# A nanobody against a strand and helix surface of trimethylguanosine synthase

A tryptophan on a β-strand, next in sequence to a phenylalanine, was the most distinctive residue of the site on trimethylguanosine synthase. Neighbouring strands and an adjacent helical stretch completed a surface of hydrophobic, polar and charged side chains, against which a nanobody was edited one residue at a time.

Target sequence: MATPEKKSIVIDAFAGAGGNAIAFAQSTKWKRVYAIEKDPAILECAKHNAKIYGVEDKITWFQGDCFDILKNQLKDLAPYSVIFASPPWGGPGYRSNSVFNLSNMEPYSIETLYSEFSAFTTDMALFLPRTSDLRQLAALAKNGSKVMVMHYCMDGASKALCAYYGDLKFE

Starting nanobody: DVQLVESGGGVVQPGGSLRLSCVASGYTSDLYMMGWYRQAPGKEREKVAHIYTNGIAIYADSAKGRFTISRDESKNTVYLQMNSLRPEDTAAYYCRAQDSITGKDYWGQGTLVTVSS

Backbone model:
Amino acid sequence: MATPEKKSIVIDAFAGAGGNAIAFAQSTKWKRVYAIEKDPAILECAKHNAKIYGVEDKITWFQGDCFDILKNQLKDLAPYSVIFASPPWGGPGYRSNSVFNLSNMEPYSIETLYSEFSAFTTDMALFLPRTSDLRQLAALAKNGSKVMVMHYCMDGASKALCAYYGDLKFE
Amino acid sequence: DVQLVESGGGVVQPGGSLRLSCVASGYTSDLYMMGWYRQAPGKEREKVAHIYTNGIAIYADSAKGRFTISRDESKNTVYLQMNSLRPEDTAAYYCRAQDSITGKDYWGQGTLVTVSS
Repeated sequence: MATPEKKSIVIDAFAGAGGNAIAFAQSTKWKRVYAIEKDPAILECAKHNAKIYGVEDKITWFQGDCFDILKNQLKDLAPYSVIFASPPWGGPGYRSNSVFNLSNMEPYSIETLYSEFSAFTTDMALFLPRTSDLRQLAALAKNGSKVMVMHYCMDGASKALCAYYGDLKFE
Repeated sequence: DVQLVESGGGVVQPGGSLRLSCVASGYTSDLYMMGWYRQAPGKEREKVAHIYTNGIAIYADSAKGRFTISRDESKNTVYLQMNSLRPEDTAAYYCRAQDSITGKDYWGQGTLVTVSS
């Protein structure tokens, strides 16, 4: 993921067990990875995983709701930050052959995610179902801005896509 | 429990310089932000500068160009170098730190800075 030159922080808004935060820490592109997870048991797993991969000193972990942390603890860092989010997609409906309506994501619709994250920065990358409704993704972009969509193929796994907003570019 | 101890305050003439220090102890998790606030008599406490674990420093407009915040992460110490001091910089200066896990704020006891004119 390419970034504007001035932005040196990546915020992993839904860190889970730490997979993406660890990958960002290994990439050497970021001065700092800030990773947010609200479940304390999952957060402890993520910290353990980061230790195993030798990157625990490159990640600052936050316990709590990502929207609250962005609005409060990290508010002043917005000009230096990009958001990466791999949100929950809801139940198995995203695995059907039909176009997935992103307004049906649970617990947060795409509109809610975009609204909350764009209040902090428009430079965001969203990891979404492969079958996502591309019209919904395009409609979120502010006047004159564009969305870039990249599909990911994983060996032996379901494909997904990543939507890049703001000044983010795929490398 | 986290404790913050400030030092370096004093009396200085206009145009002079002071360096404030704040040492954190008793922390069990990351202090992702440390910073300086000030409160002049009869006024509300105001931000002077923050520094984050990535080294990014953010300044209030009144401090830009004159004050520099820095952090020695190995000693968990934050400094405020104050140059070109003015009478309106006269205040009690307080160290602040925040914990990334608990969200808890910690404040020091304050150190007095007087710029006499």

Every structure and every effect on binding described here was computed, not measured. Residues are numbered sequentially along each chain, without an antibody numbering scheme. Each step was made on, and compared with, the best design up to that point, called the working design.

## CDR2 across the strands and helix

The first step was Asn54Val, in the binder's second complementarity-determining region (CDR2), where the asparagine lay against target Ile9 and Arg32. Engagement of the target by the Asn54Val variant was predicted to intensify, and it became the working design. The valine kept both contacts and also reached target Lys31. Elsewhere, binder His50 gained a hydrogen bond to target Asp76, while binder Tyr32 lost its bond to the target's Gln73 backbone and binder Thr53 lost those to target Tyr34 and Thr60. A nonpolar side chain probably suited a patch made of an isoleucine and the aliphatic stems of two basic residues.

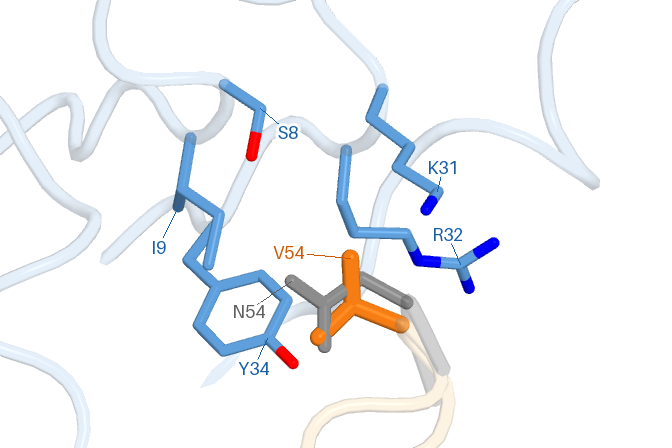
Asn54Val, with the old side chain in gray, the new one in orange, and target residues including Ile9, Lys31 and Arg32 in blue. In every panel, a dashed line is a polar contact in that particular model; the text follows the consensus of the predictions, so the two can differ.

Tyr52Trp enlarged a CDR2 aromatic residue that rested on Asp76 and Leu77 of the target helix. The expected effect on affinity was detrimental, and the tyrosine stayed. Tryptophan retained only the Leu77 contact, and binder His50 lost its hydrogen bond to target Asp76, although binder Thr53 regained one to target Tyr34. The larger ring may have disturbed the fit around the aspartate.

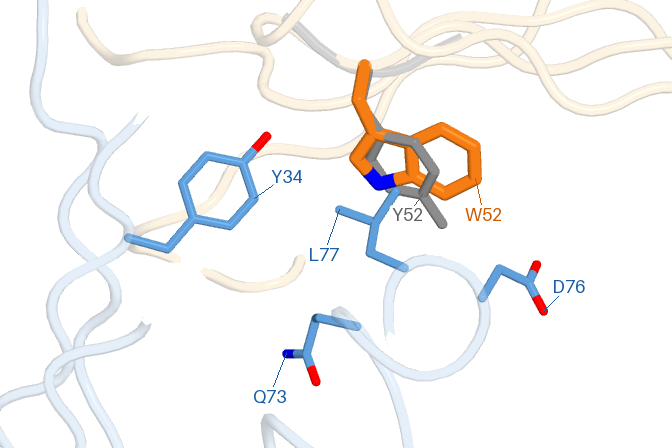
Tyr52Trp beside target Tyr34, Gln73, Asp76 and Leu77.

Tyr52Leu replaced the same ring, against target Asp76 and Leu77, with a branched aliphatic side chain. The resulting complex was predicted to be far looser than with the working design, and the edit was dropped. The binder could not be placed reliably, so no contacts explain the result, but hydrophobicity alone seemed insufficient here.

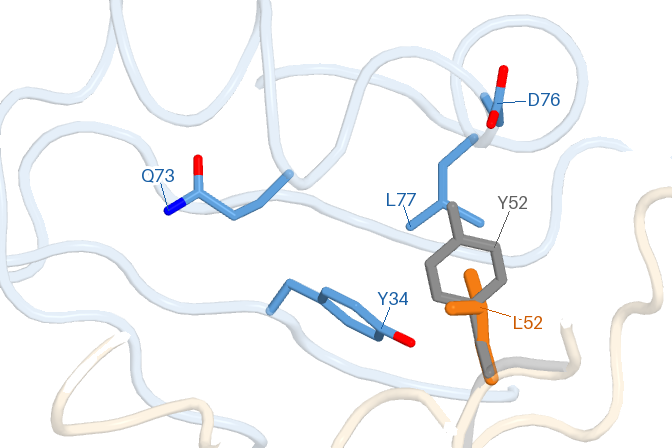
The site of Tyr52Leu, with target Tyr34, Gln73, Asp76 and Leu77.

## CDR1 at target Phe62 and Gln73

Tyr32Lys changed a CDR1 residue that touched both Phe62 on a target strand and Gln73 on the helix. Modelled engagement of the target waned sharply, and the edit was not kept. No dependable arrangement of the complex emerged. A flexible, charged chain was plausibly a poor substitute for a flat ring beside a phenylalanine.

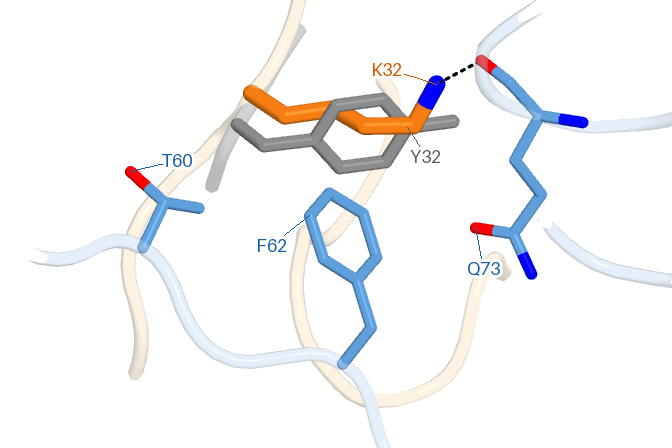
The site of Tyr32Lys, with target Thr60, Phe62 and Gln73.

Tyr32His put a smaller ring in place of the tyrosine lying against target Phe62 and Gln73. Essentially no effect on affinity was expected, and the working design kept its tyrosine. Histidine preserved both contacts, and binder Tyr52 gained a hydrogen bond to target Asp76. Taken with the lysine result, this suggested that an aromatic ring mattered more here than the phenolic hydroxyl.

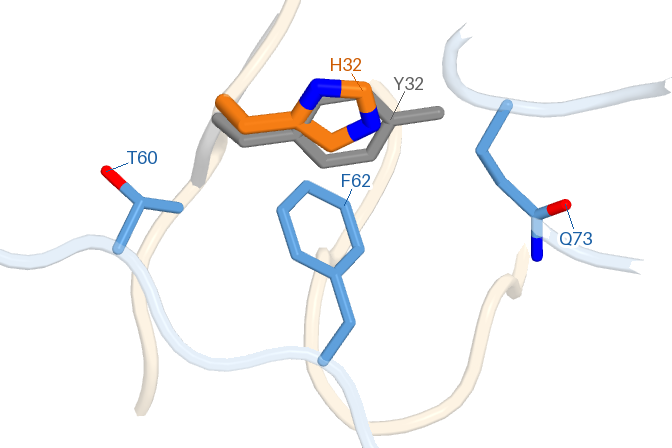
Tyr32His beside target Thr60, Phe62 and Gln73.

## CDR2 from target Asp76 to Arg32

Tyr52Pro removed the binder's aromatic ring from target Asp76 and Leu77 and constrained the CDR2 backbone. The complex was computed to be much looser than with the working design, and the edit was discarded. Proline touched target Leu77 and made a backbone hydrogen bond to target Tyr34, while binder Tyr32 gained contacts with target Tyr34 and Leu74 and a bond to the Gln73 backbone. Binder Val54, however, came away from target Ile9, Lys31 and Arg32. The loop had probably shifted, at a cost that the new contacts did not repay.

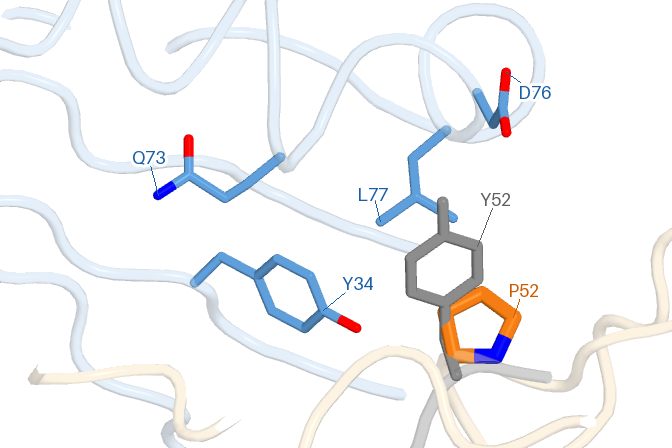
Tyr52Pro among target Tyr34, Gln73, Asp76 and Leu77.

Ile58Ala shortened a CDR2 side chain that lay against target Asp76. Predicted engagement of the target intensified, and Ala58 joined Val54 in the working design. Alanine still touched the aspartate, and new hydrogen bonds formed from binder Tyr52 to the target's Gln73 backbone and between the backbones of binder Ser100 and target Gln63. Removing hydrophobic bulk beside a carboxylate may have let the whole binder settle more favorably, with effects as far away as CDR3.

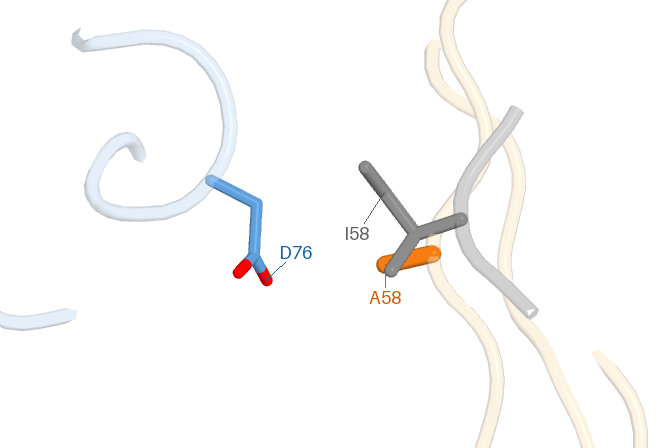
Ile58Ala next to target Asp76.

Val54Asp introduced a negative charge where the binder's valine met target Ile9, Lys31 and Arg32. The predicted effect on affinity was strongly detrimental, so valine remained. Aspartate stayed against target Arg32 and formed a backbone hydrogen bond to Lys31 and another bond to Tyr34, but it lost Ile9 and made no salt bridge. Since valine had also outperformed asparagine, this position appeared to favor nonpolar packing despite the positive charges nearby.

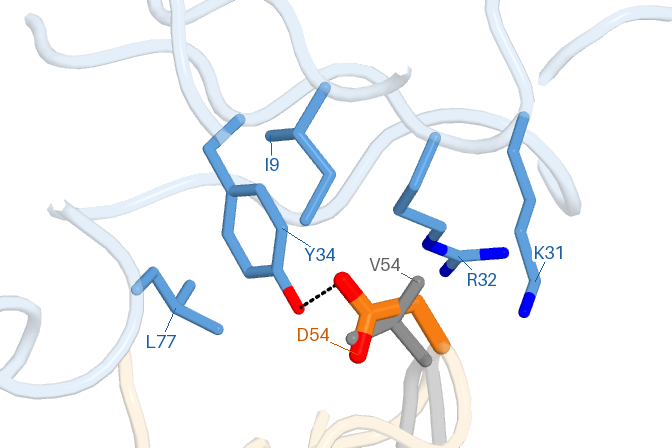
Val54Asp with target Ile9, Lys31, Arg32 and Tyr34.

## CDR3 along the strand bearing target Trp61

Ser100Glu altered a CDR3 serine that hydrogen-bonded to the backbone of target Trp61, lay against Phe62 and paired its own backbone with that of Gln63. Engagement of the target was predicted to wane greatly, and serine was retained. The variant had no trustworthy bound structure to inspect. A long, charged side chain probably could not be accommodated so close to the target's main chain.

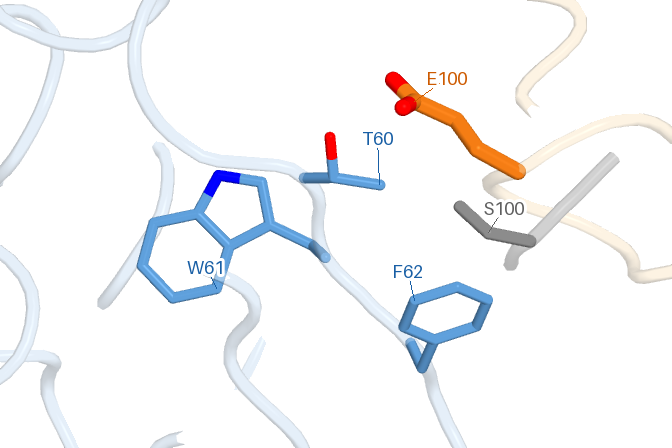
The site of Ser100Glu, with target Thr60, Trp61 and Phe62.

Ser100Thr added a methyl group to the same serine, keeping a hydroxyl beside target Trp61, Phe62 and Gln63. The computed effect on affinity was severely detrimental, and the edit was set aside. Threonine held the Trp61 bond and the Phe62 contact but lost the backbone pairing with Gln63. Binder Ile101 also left target Trp61, and a salt bridge from binder Asp30 to target Lys47 broke. At target Asp76, the binder's own Lys47 gained a salt bridge and its His50 a packing contact. Even one extra branch seemed enough to push CDR3 out of its close fit with the strand.

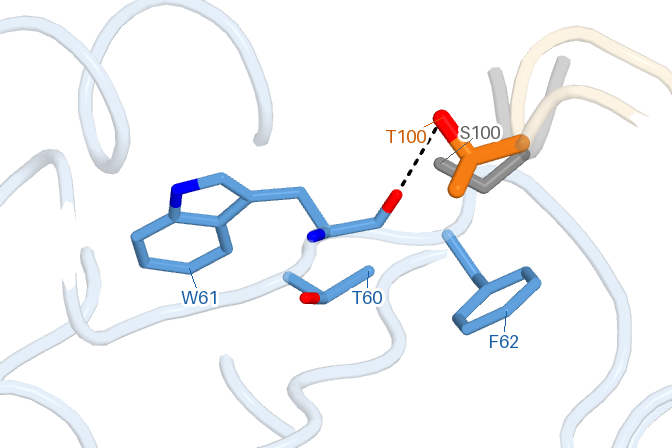
Ser100Thr alongside target Thr60, Trp61 and Phe62.

## The helix around target Gln73

Tyr52Leu was tried again, now with Ala58 present and the binder's tyrosine touching target Leu74, Asp76 and Leu77 while bonding to the Gln73 backbone. The expected effect on affinity was again highly detrimental, and the working design was unchanged. As before, no reliable binding geometry was found. Leucine offered neither the broad ring nor the hydroxyl, which may together explain why tyrosine had outperformed its replacements.

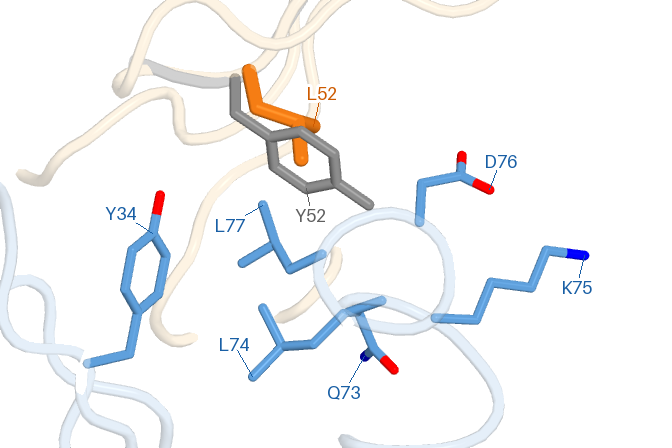
The site of Tyr52Leu, with target Tyr34 and the stretch from Gln73 to Leu77.

Gln98Tyr placed an aromatic ring at a CDR3 position that had only grazed target Gln73. The modelled complex was far looser than with the working design, and glutamine stayed. The new tyrosine both touched and hydrogen-bonded to target Gln73, and binder Tyr32 gained contacts with target Tyr34 and Thr60 and a bond to the Gln73 backbone. In exchange, binder Tyr52 lost its bond to that backbone, binder Ala58 left target Asp76, and binder Asp30 lost its salt bridge to target Lys47. The added bulk apparently won local contacts by displacing others.

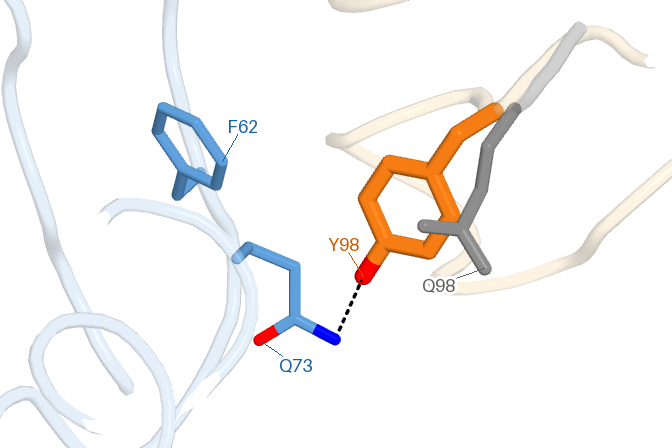
Gln98Tyr near target Phe62 and Gln73.

## CDR3 beside target Phe62

Ser100His substituted a ring for the binder's serine, which lay on target Phe62 and bonded to the Trp61 and Gln63 backbones. Computed engagement of the target fell steeply, and the edit was not adopted. The binder's position was too uncertain to assign contacts. With glutamate, threonine and histidine all faring badly despite their different chemistry, lack of room was the simplest inference.

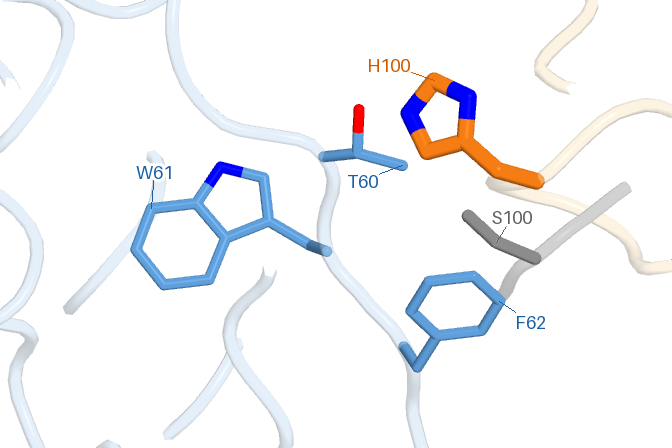
The site of Ser100His, with target Thr60, Trp61 and Phe62.

## CDR2 near target Tyr80 and Tyr34

Ile56Thr made a CDR2 residue smaller and more polar where it rested on target Leu77 and Tyr80. The predicted effect on affinity was detrimental, and isoleucine was kept. Threonine touched the same residues, so the contacts alone did not explain the difference. It may have buried less nonpolar surface while bringing a hydroxyl into hydrophobic surroundings.

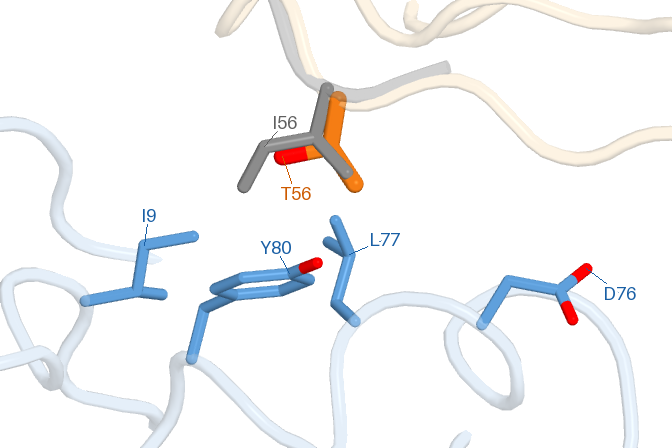
Ile56Thr with target Ile9, Asp76, Leu77 and Tyr80.

Thr53Asp brought a carboxylate to a CDR2 position that by now made only glancing contact with target Tyr34 and Thr60. The complex was predicted to be tighter than with the working design, and the edit was carried forward. Aspartate formed a salt bridge with target Arg32, hydrogen-bonded to Tyr34 and Thr60, and lay against Tyr34. Unlike the aspartate tried at neighbouring position 54, it seemed well placed to pair its charge with the arginine while accepting bonds from nearby hydroxyls.

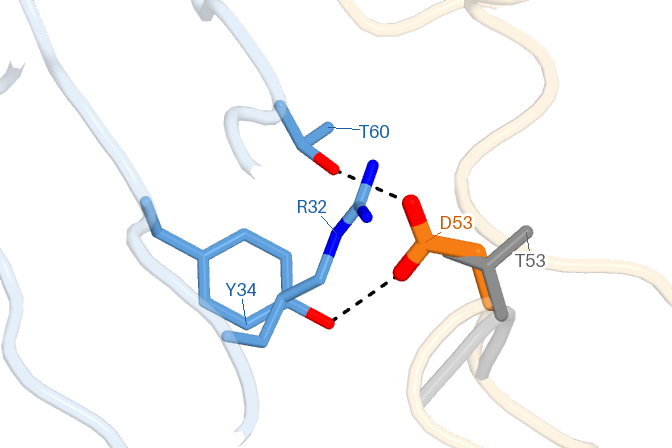
Thr53Asp among target Arg32, Tyr34 and Thr60.

## The interface as a whole

The best design combined Thr53Asp, Asn54Val and Ile58Ala, all in CDR2. It was predicted to bind far better than the starting nanobody, and its interface was modelled with confidence.

Final nanobody: DVQLVESGGGVVQPGGSLRLSCVASGYTSDLYMMGWYRQAPGKEREKVAHIYDVGIAAYADSAKGRFTISRDESKNTVYLQMNSLRPEDTAAYYCRAQDSITGKDYWGQGTLVTVSS

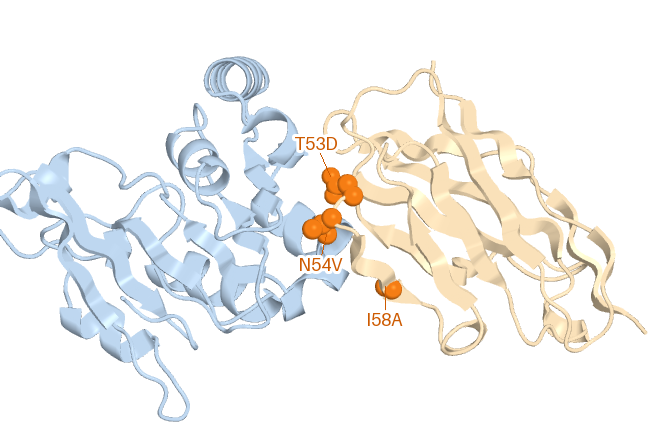
The whole final complex, with the target in pale blue, the binder in pale orange, and the side chains changed by Thr53Asp, Asn54Val and Ile58Ala as orange spheres.

Against the target's strands, the predictions favored an aspartate at binder position 53, paired with target Arg32, Tyr34 and Thr60, and a nonpolar valine at 54, over target Ile9, Lys31, Arg32 and Tyr34. Along the helix they favored tyrosine at binder position 52, hydrophobic isoleucine at 56 and a small alanine at 58. Binder position 32 accepted either tyrosine or histidine against target Phe62 and Gln73, while position 100 did best with a compact serine bonded to the target's backbone. Binder His50, bonded to target Asp76, and binder Ile101, on target Trp61 and Phe62, also belonged to the interface but were never varied.

The predictions argued against anything larger than serine at binder position 100, a bulky ring at 98, lysine at 32, polar replacements at 54 or 56, and exchanging the tyrosine at 52 for tryptophan, leucine or proline. More generally, they favored charge where it could pair with a partner, and disfavored new contacts gained by unseating CDR2 or CDR3.